The binder covers a mostly helical surface of ribosome-binding factor A from an unclassified cyanobacterium, where hydrophobic side chains lie beside a short strand, exposed backbone and several charged groups. It is a 64-residue minibinder that meets this surface with two helices. All structures here are computed, and every verdict on binding is drawn from them rather than from measurement.

Target sequence: MANSRRIEKVSSLIKREVSQMLINEIKDDRVGAGMVSITHVEVSGDLQHAKVFVSIYGTSEAKKETMEGLKACTSFVRRSLGQKINLRHTPEIRFMEDSSLEKGDQLIQLINRITPLEEEEVGAEE

Starting binder sequence: DEEEKEFIRDELIQFQHYLKRQHRRKIRRERRKNGGKISKEEYDKLDAEYKRQNAEVQEELDKL

A model of the two together, with the target as the first chain:
Amino acid sequence: MANSRRIEKVSSLIKREVSQMLINEIKDDRVGAGMVSITHVEVSGDLQHAKVFVSIYGTSEAKKETMEGLKACTSFVRRSLGQKINLRHTPEIRFMEDSSLEKGDQLIQLINRITPLEEEEVGAEE
Amino acid sequence: DEEEKEFIRDELIQFQHYLKRQHRRKIRRERRKNGGKISKEEYDKLDAEYKRQNAEVQEELDKL
């Protein structure tokens, strides 16, 4: 079993690497439905499992679509982590939605000003 | 203070990638409406909107 300091280091490393993959490597279109941020990573004491918690800005449908895309990318993410992290065994990865969703008020206001959430749905004539 | 700036910078970078993904999704949606085609006028409108949005986020990044 790894001590708490090592678990924290591995968690931080996974958070950083997966954040980079979201930018540079994950190409599934569904992941773009909402704005994804990794809030934290929980790694099991045996380093075999990692829960990657994400906060998603968007409509309920956008959040659902984003989670489907992330879950579909789980195997790719684990393989890519194995190439980037010097661990004997790469943890199994699970994406979890963090419904506490606490982005700062000013950041949310900026996001909302630049890209307002709109129901650009079907049927609207005008 | 430096840790908070780094956090905000990371969020703004994620926001830029979200804008790019949204732009591609808007183009794709417009093509579906028009039988796989998008007019130059509509494409230029969406492109200008994206470039303006990205420039605003970049200004915020430059302040950090």

Each variant carries one substitution and is compared with the parent sequence, meaning the best design up to that point.

Does changing the binder's glutamate 11 to glutamine hurt binding? Yes, predicted binding weakens. On the first helix, Glu11 hydrogen-bonds to the target's Ser37, rests against Leu107 and forms a salt bridge with Lys103. Glutamine keeps the first two contacts but has no charge for the third, which probably explains the loss.

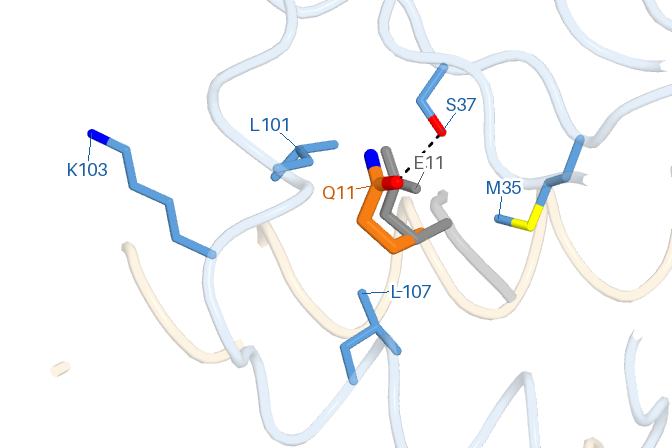
Glutamate 11 (gray) to glutamine (orange), with the target's Ser37, Lys103 and Leu107 among the residues in blue. Only one of the repeated predictions is pictured each time, with dashes for its possible hydrogen bonds; a bond that most other predictions lack is treated as absent in the text.

Before leucine 19 to phenylalanine goes on an order sheet, is it expected to hurt? Yes, modelled binding suffers. Leu19, on the first helix, lies against the target's Thr115. With phenylalanine the binder has no reliable placement, perhaps because the rigid ring fits poorly where leucine sits.

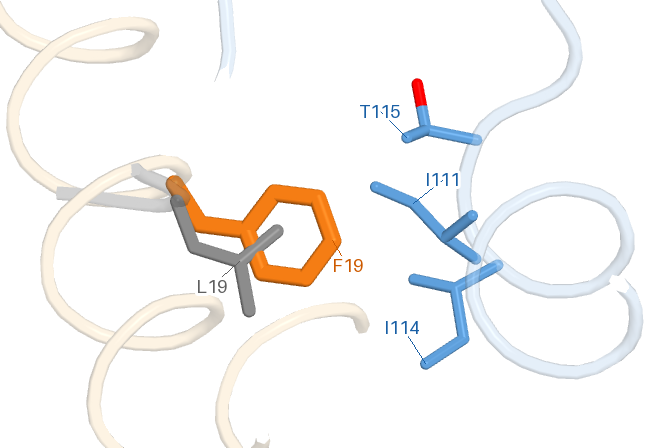
Leucine 19 to phenylalanine, with the target's Ile111, Ile114 and Thr115.

After glutamine 53 to aspartate, does the binder hold on more or less avidly? Apparently neither; predicted binding looks unchanged. Gln53, on the second helix, touches the target's Ile114 and hydrogen-bonds to its backbone. The shorter aspartate only grazes Ile114 and Thr115, so that bond seems dispensable.

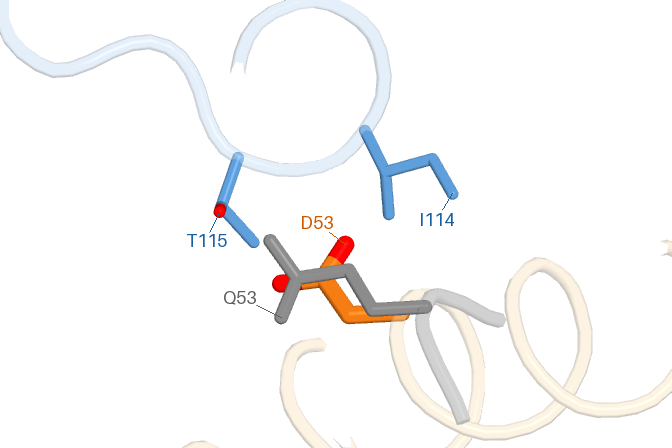
Glutamine 53 to aspartate, with the target's Ile114 and Thr115.

Where does arginine 25 to glutamine belong: stronger binder, weaker binder or no change? Weaker binder, by prediction. Arg25 reaches from the first helix to form salt bridges with the target's Asp29 and Glu65, bonds to the Asp29 backbone and lies over Gly32 and Ala33. Glutamine leaves the docking uncertain, plausibly because it lacks both the charge and the reach.

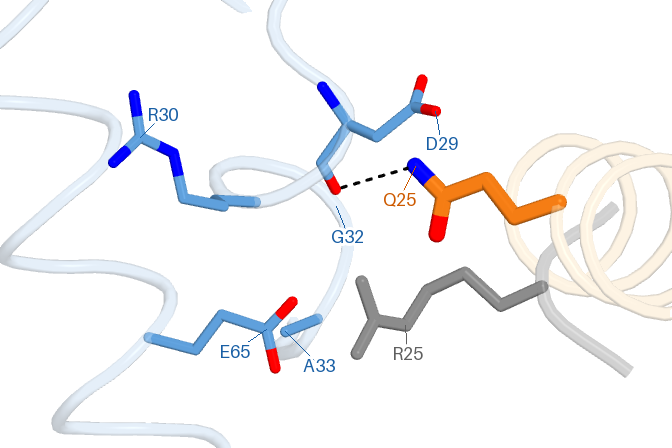
Arginine 25 to glutamine, with the target's Asp29, Gly32, Ala33 and Glu65.

Does glutamate 60 to aspartate hurt binding? No, computed binding is essentially unchanged. Glu60, near the end of the second helix, leans on the target's Leu110, which the shorter aspartate hardly reaches. That contact appears to contribute little.

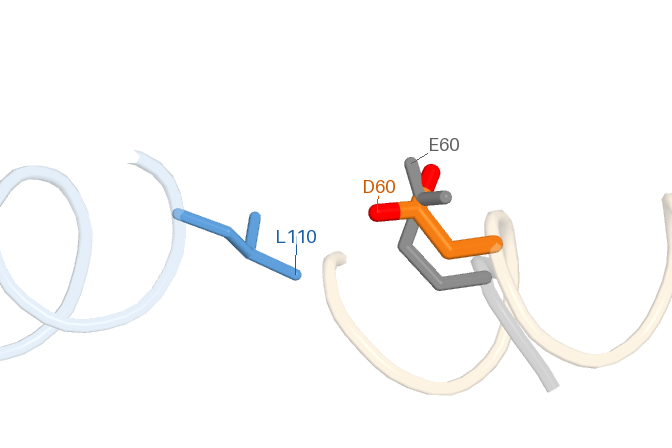
Glutamate 60 to aspartate, with the target's Leu110.

Would ordering glutamine 53 to leucine mean giving up affinity? No, it is predicted to be essentially neutral. Leucine still sits against the target's Ile114 but cannot bond to its backbone, while the binder's Glu60 gains a salt bridge with the target's Arg113. Taken with the aspartate variant, this suggests a tolerant position.

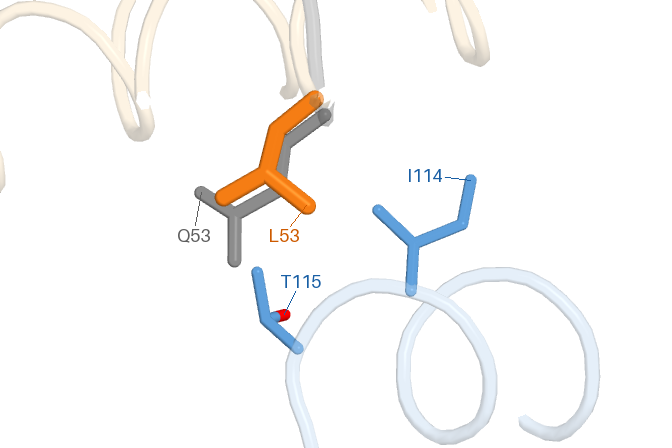
Glutamine 53 to leucine, with the target's Ile114 and Thr115.

After tyrosine 18 to valine, is binding more or less avid? Much less avid, the prediction suggests. Tyr18, in the middle of the first helix, covers the target's Gly34 and Met35, and with valine no dependable arrangement emerges. Glycine leaves its backbone exposed, and a broad ring probably covers that surface in a way a small branched side chain cannot.

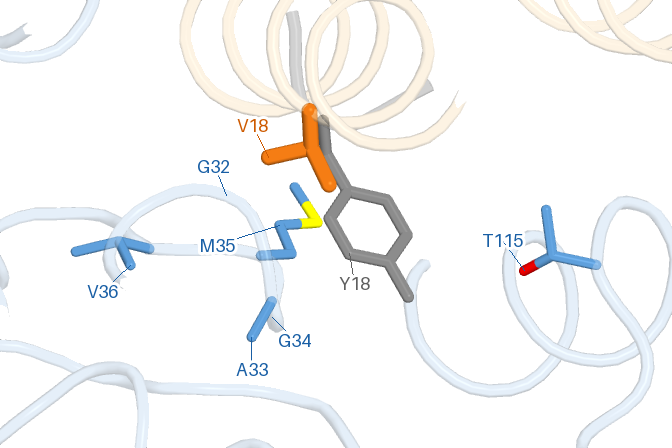
Tyrosine 18 to valine, with the target's Gly32 through Val36 and Thr115.

Is histidine 17 to tyrosine a case of stronger binding, weaker binding or no change? No change is predicted. Both rings rest on the target's Ile23 from the first helix, and the larger one finds no additional partner.

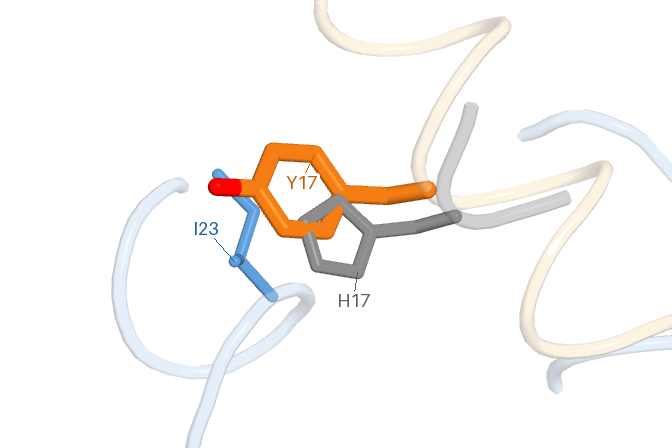
Histidine 17 to tyrosine, with the target's Ile23.

Does tyrosine 18 to leucine hurt binding? Yes, predicted binding falls sharply. Leucine is larger than valine, yet it too leaves the binder without a settled position. Hydrophobicity alone seems unable to replace tyrosine's flat ring over the target's Gly34 and Met35.

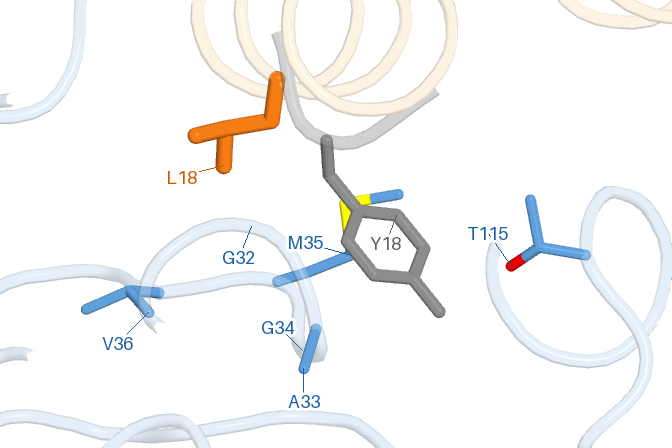
Tyrosine 18 to leucine, with the target's Gly32 through Val36 and Thr115.

If arginine 29 to lysine is ordered, should binding suffer? No, it is essentially neutral in the model. Neither residue makes a lasting contact with the target from this part of the first helix, and the substitution preserves a flexible, positive side chain.

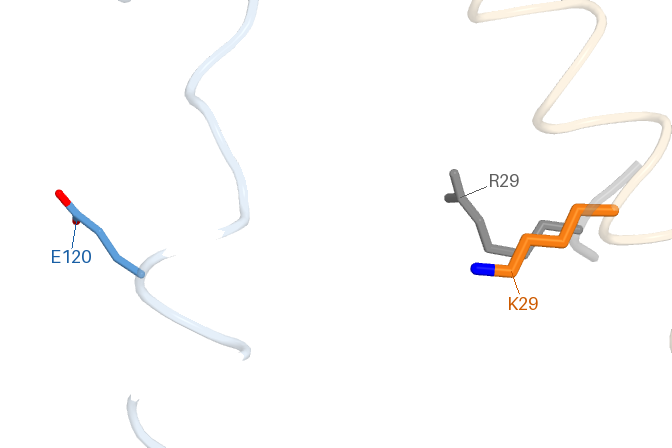
Arginine 29 to lysine, with the target's Glu120.

After phenylalanine 15 to valine, does the binder grip more or less avidly? Less avidly, going by the prediction. From the first helix, Phe15 touches the target's Met35, Ile111, Ile114 and Thr115; valine reaches only the first two. The binder's Leu19 picks up Ile114, but its Glu11 loses the hydrogen bond to the target's Ser37. Valine may be too short for this hydrophobic patch, and it is also less comfortable in a helix.

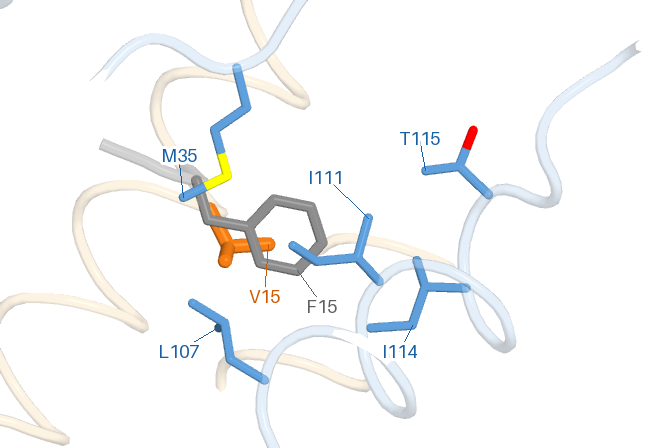
Phenylalanine 15 to valine, with the target's Met35, Ile111, Ile114 and Thr115.

Which bin suits arginine 25 to glutamate: stronger, weaker or unchanged? Weaker, as modelled. Glutamate brings a negative charge to the position that paired with the target's Asp29 and Glu65, and the docking becomes doubtful. Since neutral glutamine also loses ground, the missing arginine contacts may matter more than any added repulsion.

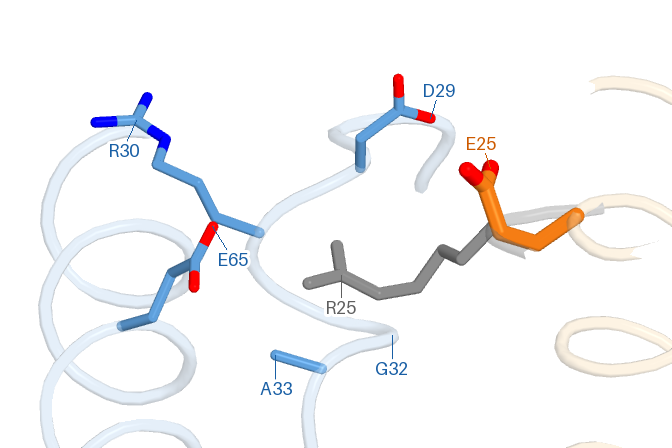
Arginine 25 to glutamate, with the target's Asp29, Gly32, Ala33 and Glu65.

Does leucine 19 to glutamate hurt binding? Yes, it lowers predicted affinity. A charged group replaces the hydrocarbon that lay against the target's Thr115, and the complex cannot be placed with confidence. Together with the phenylalanine variant, this implies that both shape and nonpolar character count here.

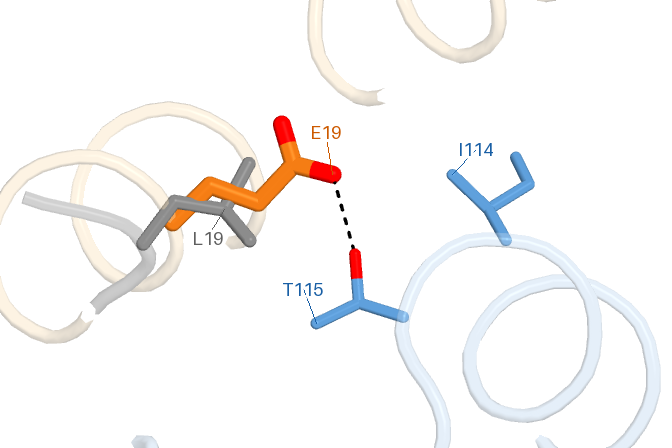
Leucine 19 to glutamate, with the target's Ile114 and Thr115.

Before arginine 29 to tryptophan is ordered, is any harm expected? Yes, modelled binding suffers badly, and the binder has no trustworthy placement. Arg29 has no persistent partner in the parent sequence, so the contacts do not explain this. Because lysine is tolerated, lost charge or added ring bulk could be responsible.

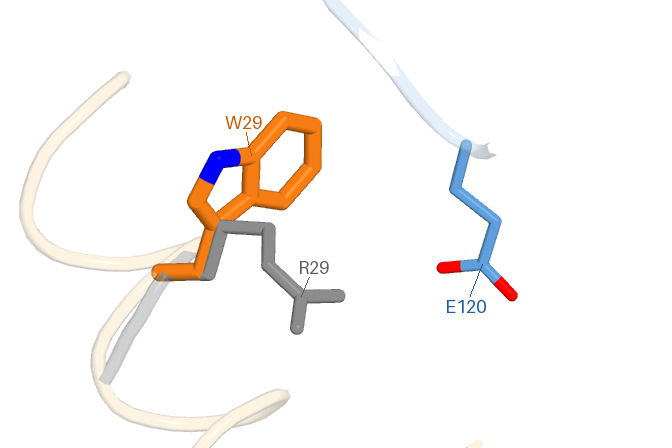
Arginine 29 to tryptophan, with the variant laid onto the parent's pose near the target's Glu120.

After phenylalanine 15 to leucine, is the target bound more or less avidly? More avidly, the model indicates, and this variant becomes the parent sequence. Leucine keeps the target's Met35 and Ile111 while giving up Ile114 and Thr115, and the binder's Tyr18 now reaches Thr115. Valine touches the same two residues yet fares worse, so those contacts alone do not explain the gain. Leucine may fill the space better, and it preserves the bond from the binder's Glu11 to the target's Ser37.

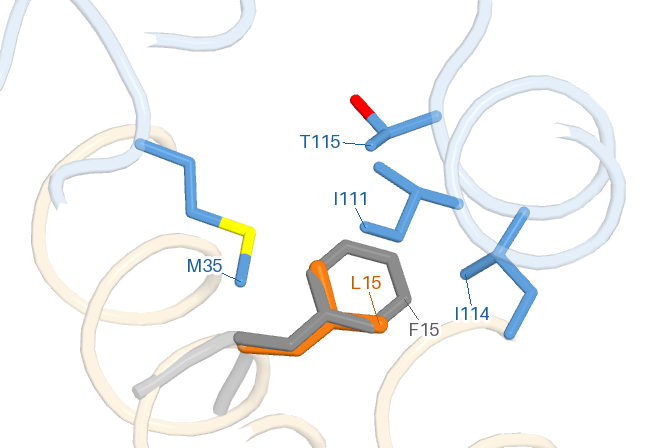
Phenylalanine 15 to leucine, with the target's Met35, Ile111, Ile114 and Thr115.

How does histidine 17 to asparagine sort: stronger binder, weaker binder or no change? A much stronger binder, by prediction, and it joins Leu15 in the parent sequence. Asparagine retains the contact with the target's Ile23 and adds a hydrogen bond to the backbone of Leu22. The binder's Arg21 also gains a bond to the target's Ile26 backbone. The compact amide seems to fit this exposed backbone in a way that neither histidine nor tyrosine does.

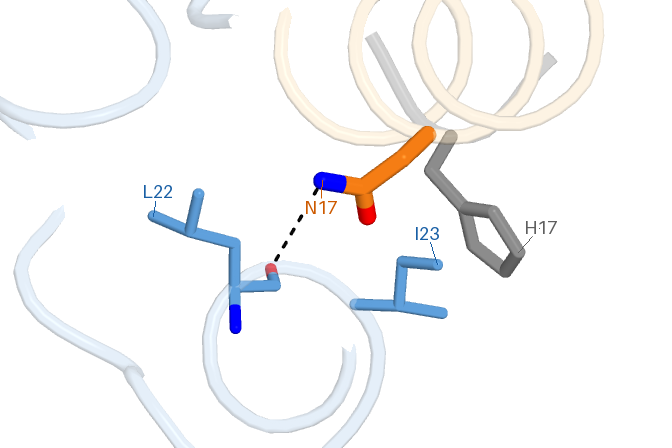
Histidine 17 to asparagine, with the target's Leu22 and Ile23.

Does isoleucine 8 to arginine hurt binding? Yes, predicted binding drops steeply. Ile8, early in the first helix, has no regular target contact, and arginine merely brushes the target's Gln106. Elsewhere, the binder's Phe7 meets the target's Lys15, and the binder's Asp10 meets the target's Gln20 and Ile23. However, the binder's Glu11 loses its salt bridge and its Asn17 loses both contacts. The binder appears to shift, trading away more useful interactions than it gains.

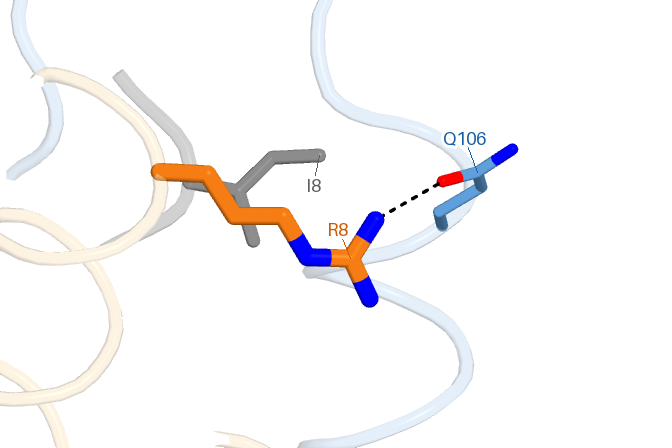
Isoleucine 8 to arginine, with the old binder laid onto the new pose near the target's Gln106.

Would putting leucine 61 to isoleucine on the order sheet cost any binding? No, it is expected to be essentially neutral. Neither of these similar hydrophobic residues holds a contact with the target from the end of the second helix.

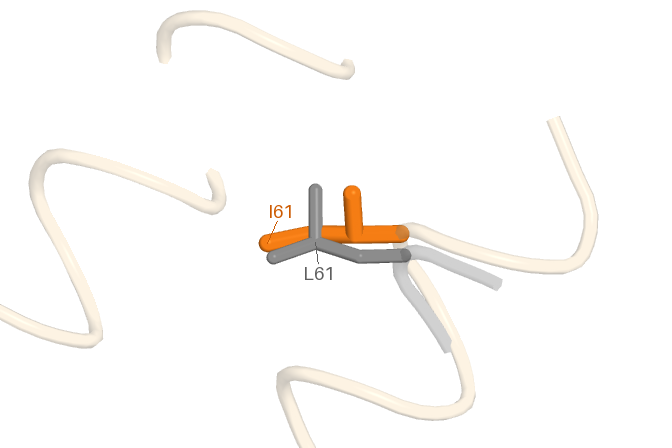
Leucine 61 to isoleucine, with no target residue close enough to be drawn.

Which design comes out best overall? The one combining phenylalanine 15 to leucine with histidine 17 to asparagine. Its interface is modelled with confidence, and its predicted binding is far better than that of the starting design.

Final binder sequence: DEEEKEFIRDELIQLQNYLKRQHRRKIRRERRKNGGKISKEEYDKLDAEYKRQNAEVQEELDKL

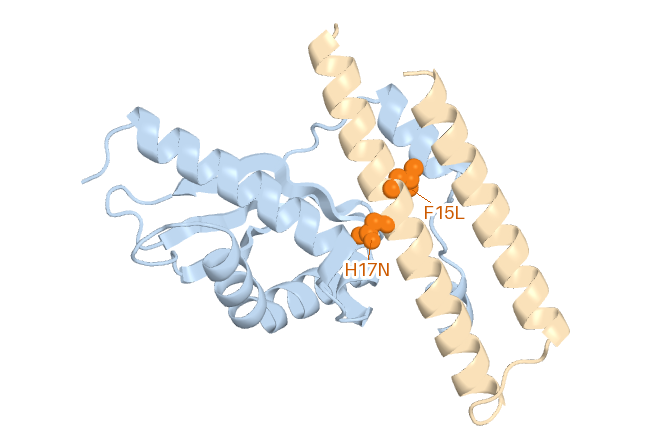
The final complex, with the target in pale blue, the binder in pale orange and the side chains that differ from the start as orange spheres.

What does this target want from a binder? The predictions favor an interface carried by the first helix. At its center they prefer leucine at 15 against the target's Met35 and Ile111, tyrosine at 18 over Gly34 and Met35, and leucine at 19 beside Ile114 and Thr115. Around these, they favor asparagine at 17 for the target's Leu22 backbone, glutamate at 11 for Lys103 and Ser37, and arginine at 25 for Asp29 and Glu65. The binder's Arg21 and Gln22 add backbone hydrogen bonds, though neither is varied here.

Binder positions 53, 60 and 61 on the second helix accept the substitutions tried. Position 29 accepts lysine as well as arginine, which pairs with the target's Glu118 in the final model. The predictions argue against valine at 15, valine or leucine at 18, phenylalanine or glutamate at 19, and losing the native charge at 11 or 25. They also disfavor arginine at 8 and tryptophan at 29, so a position with no steady target contact is not necessarily free to change.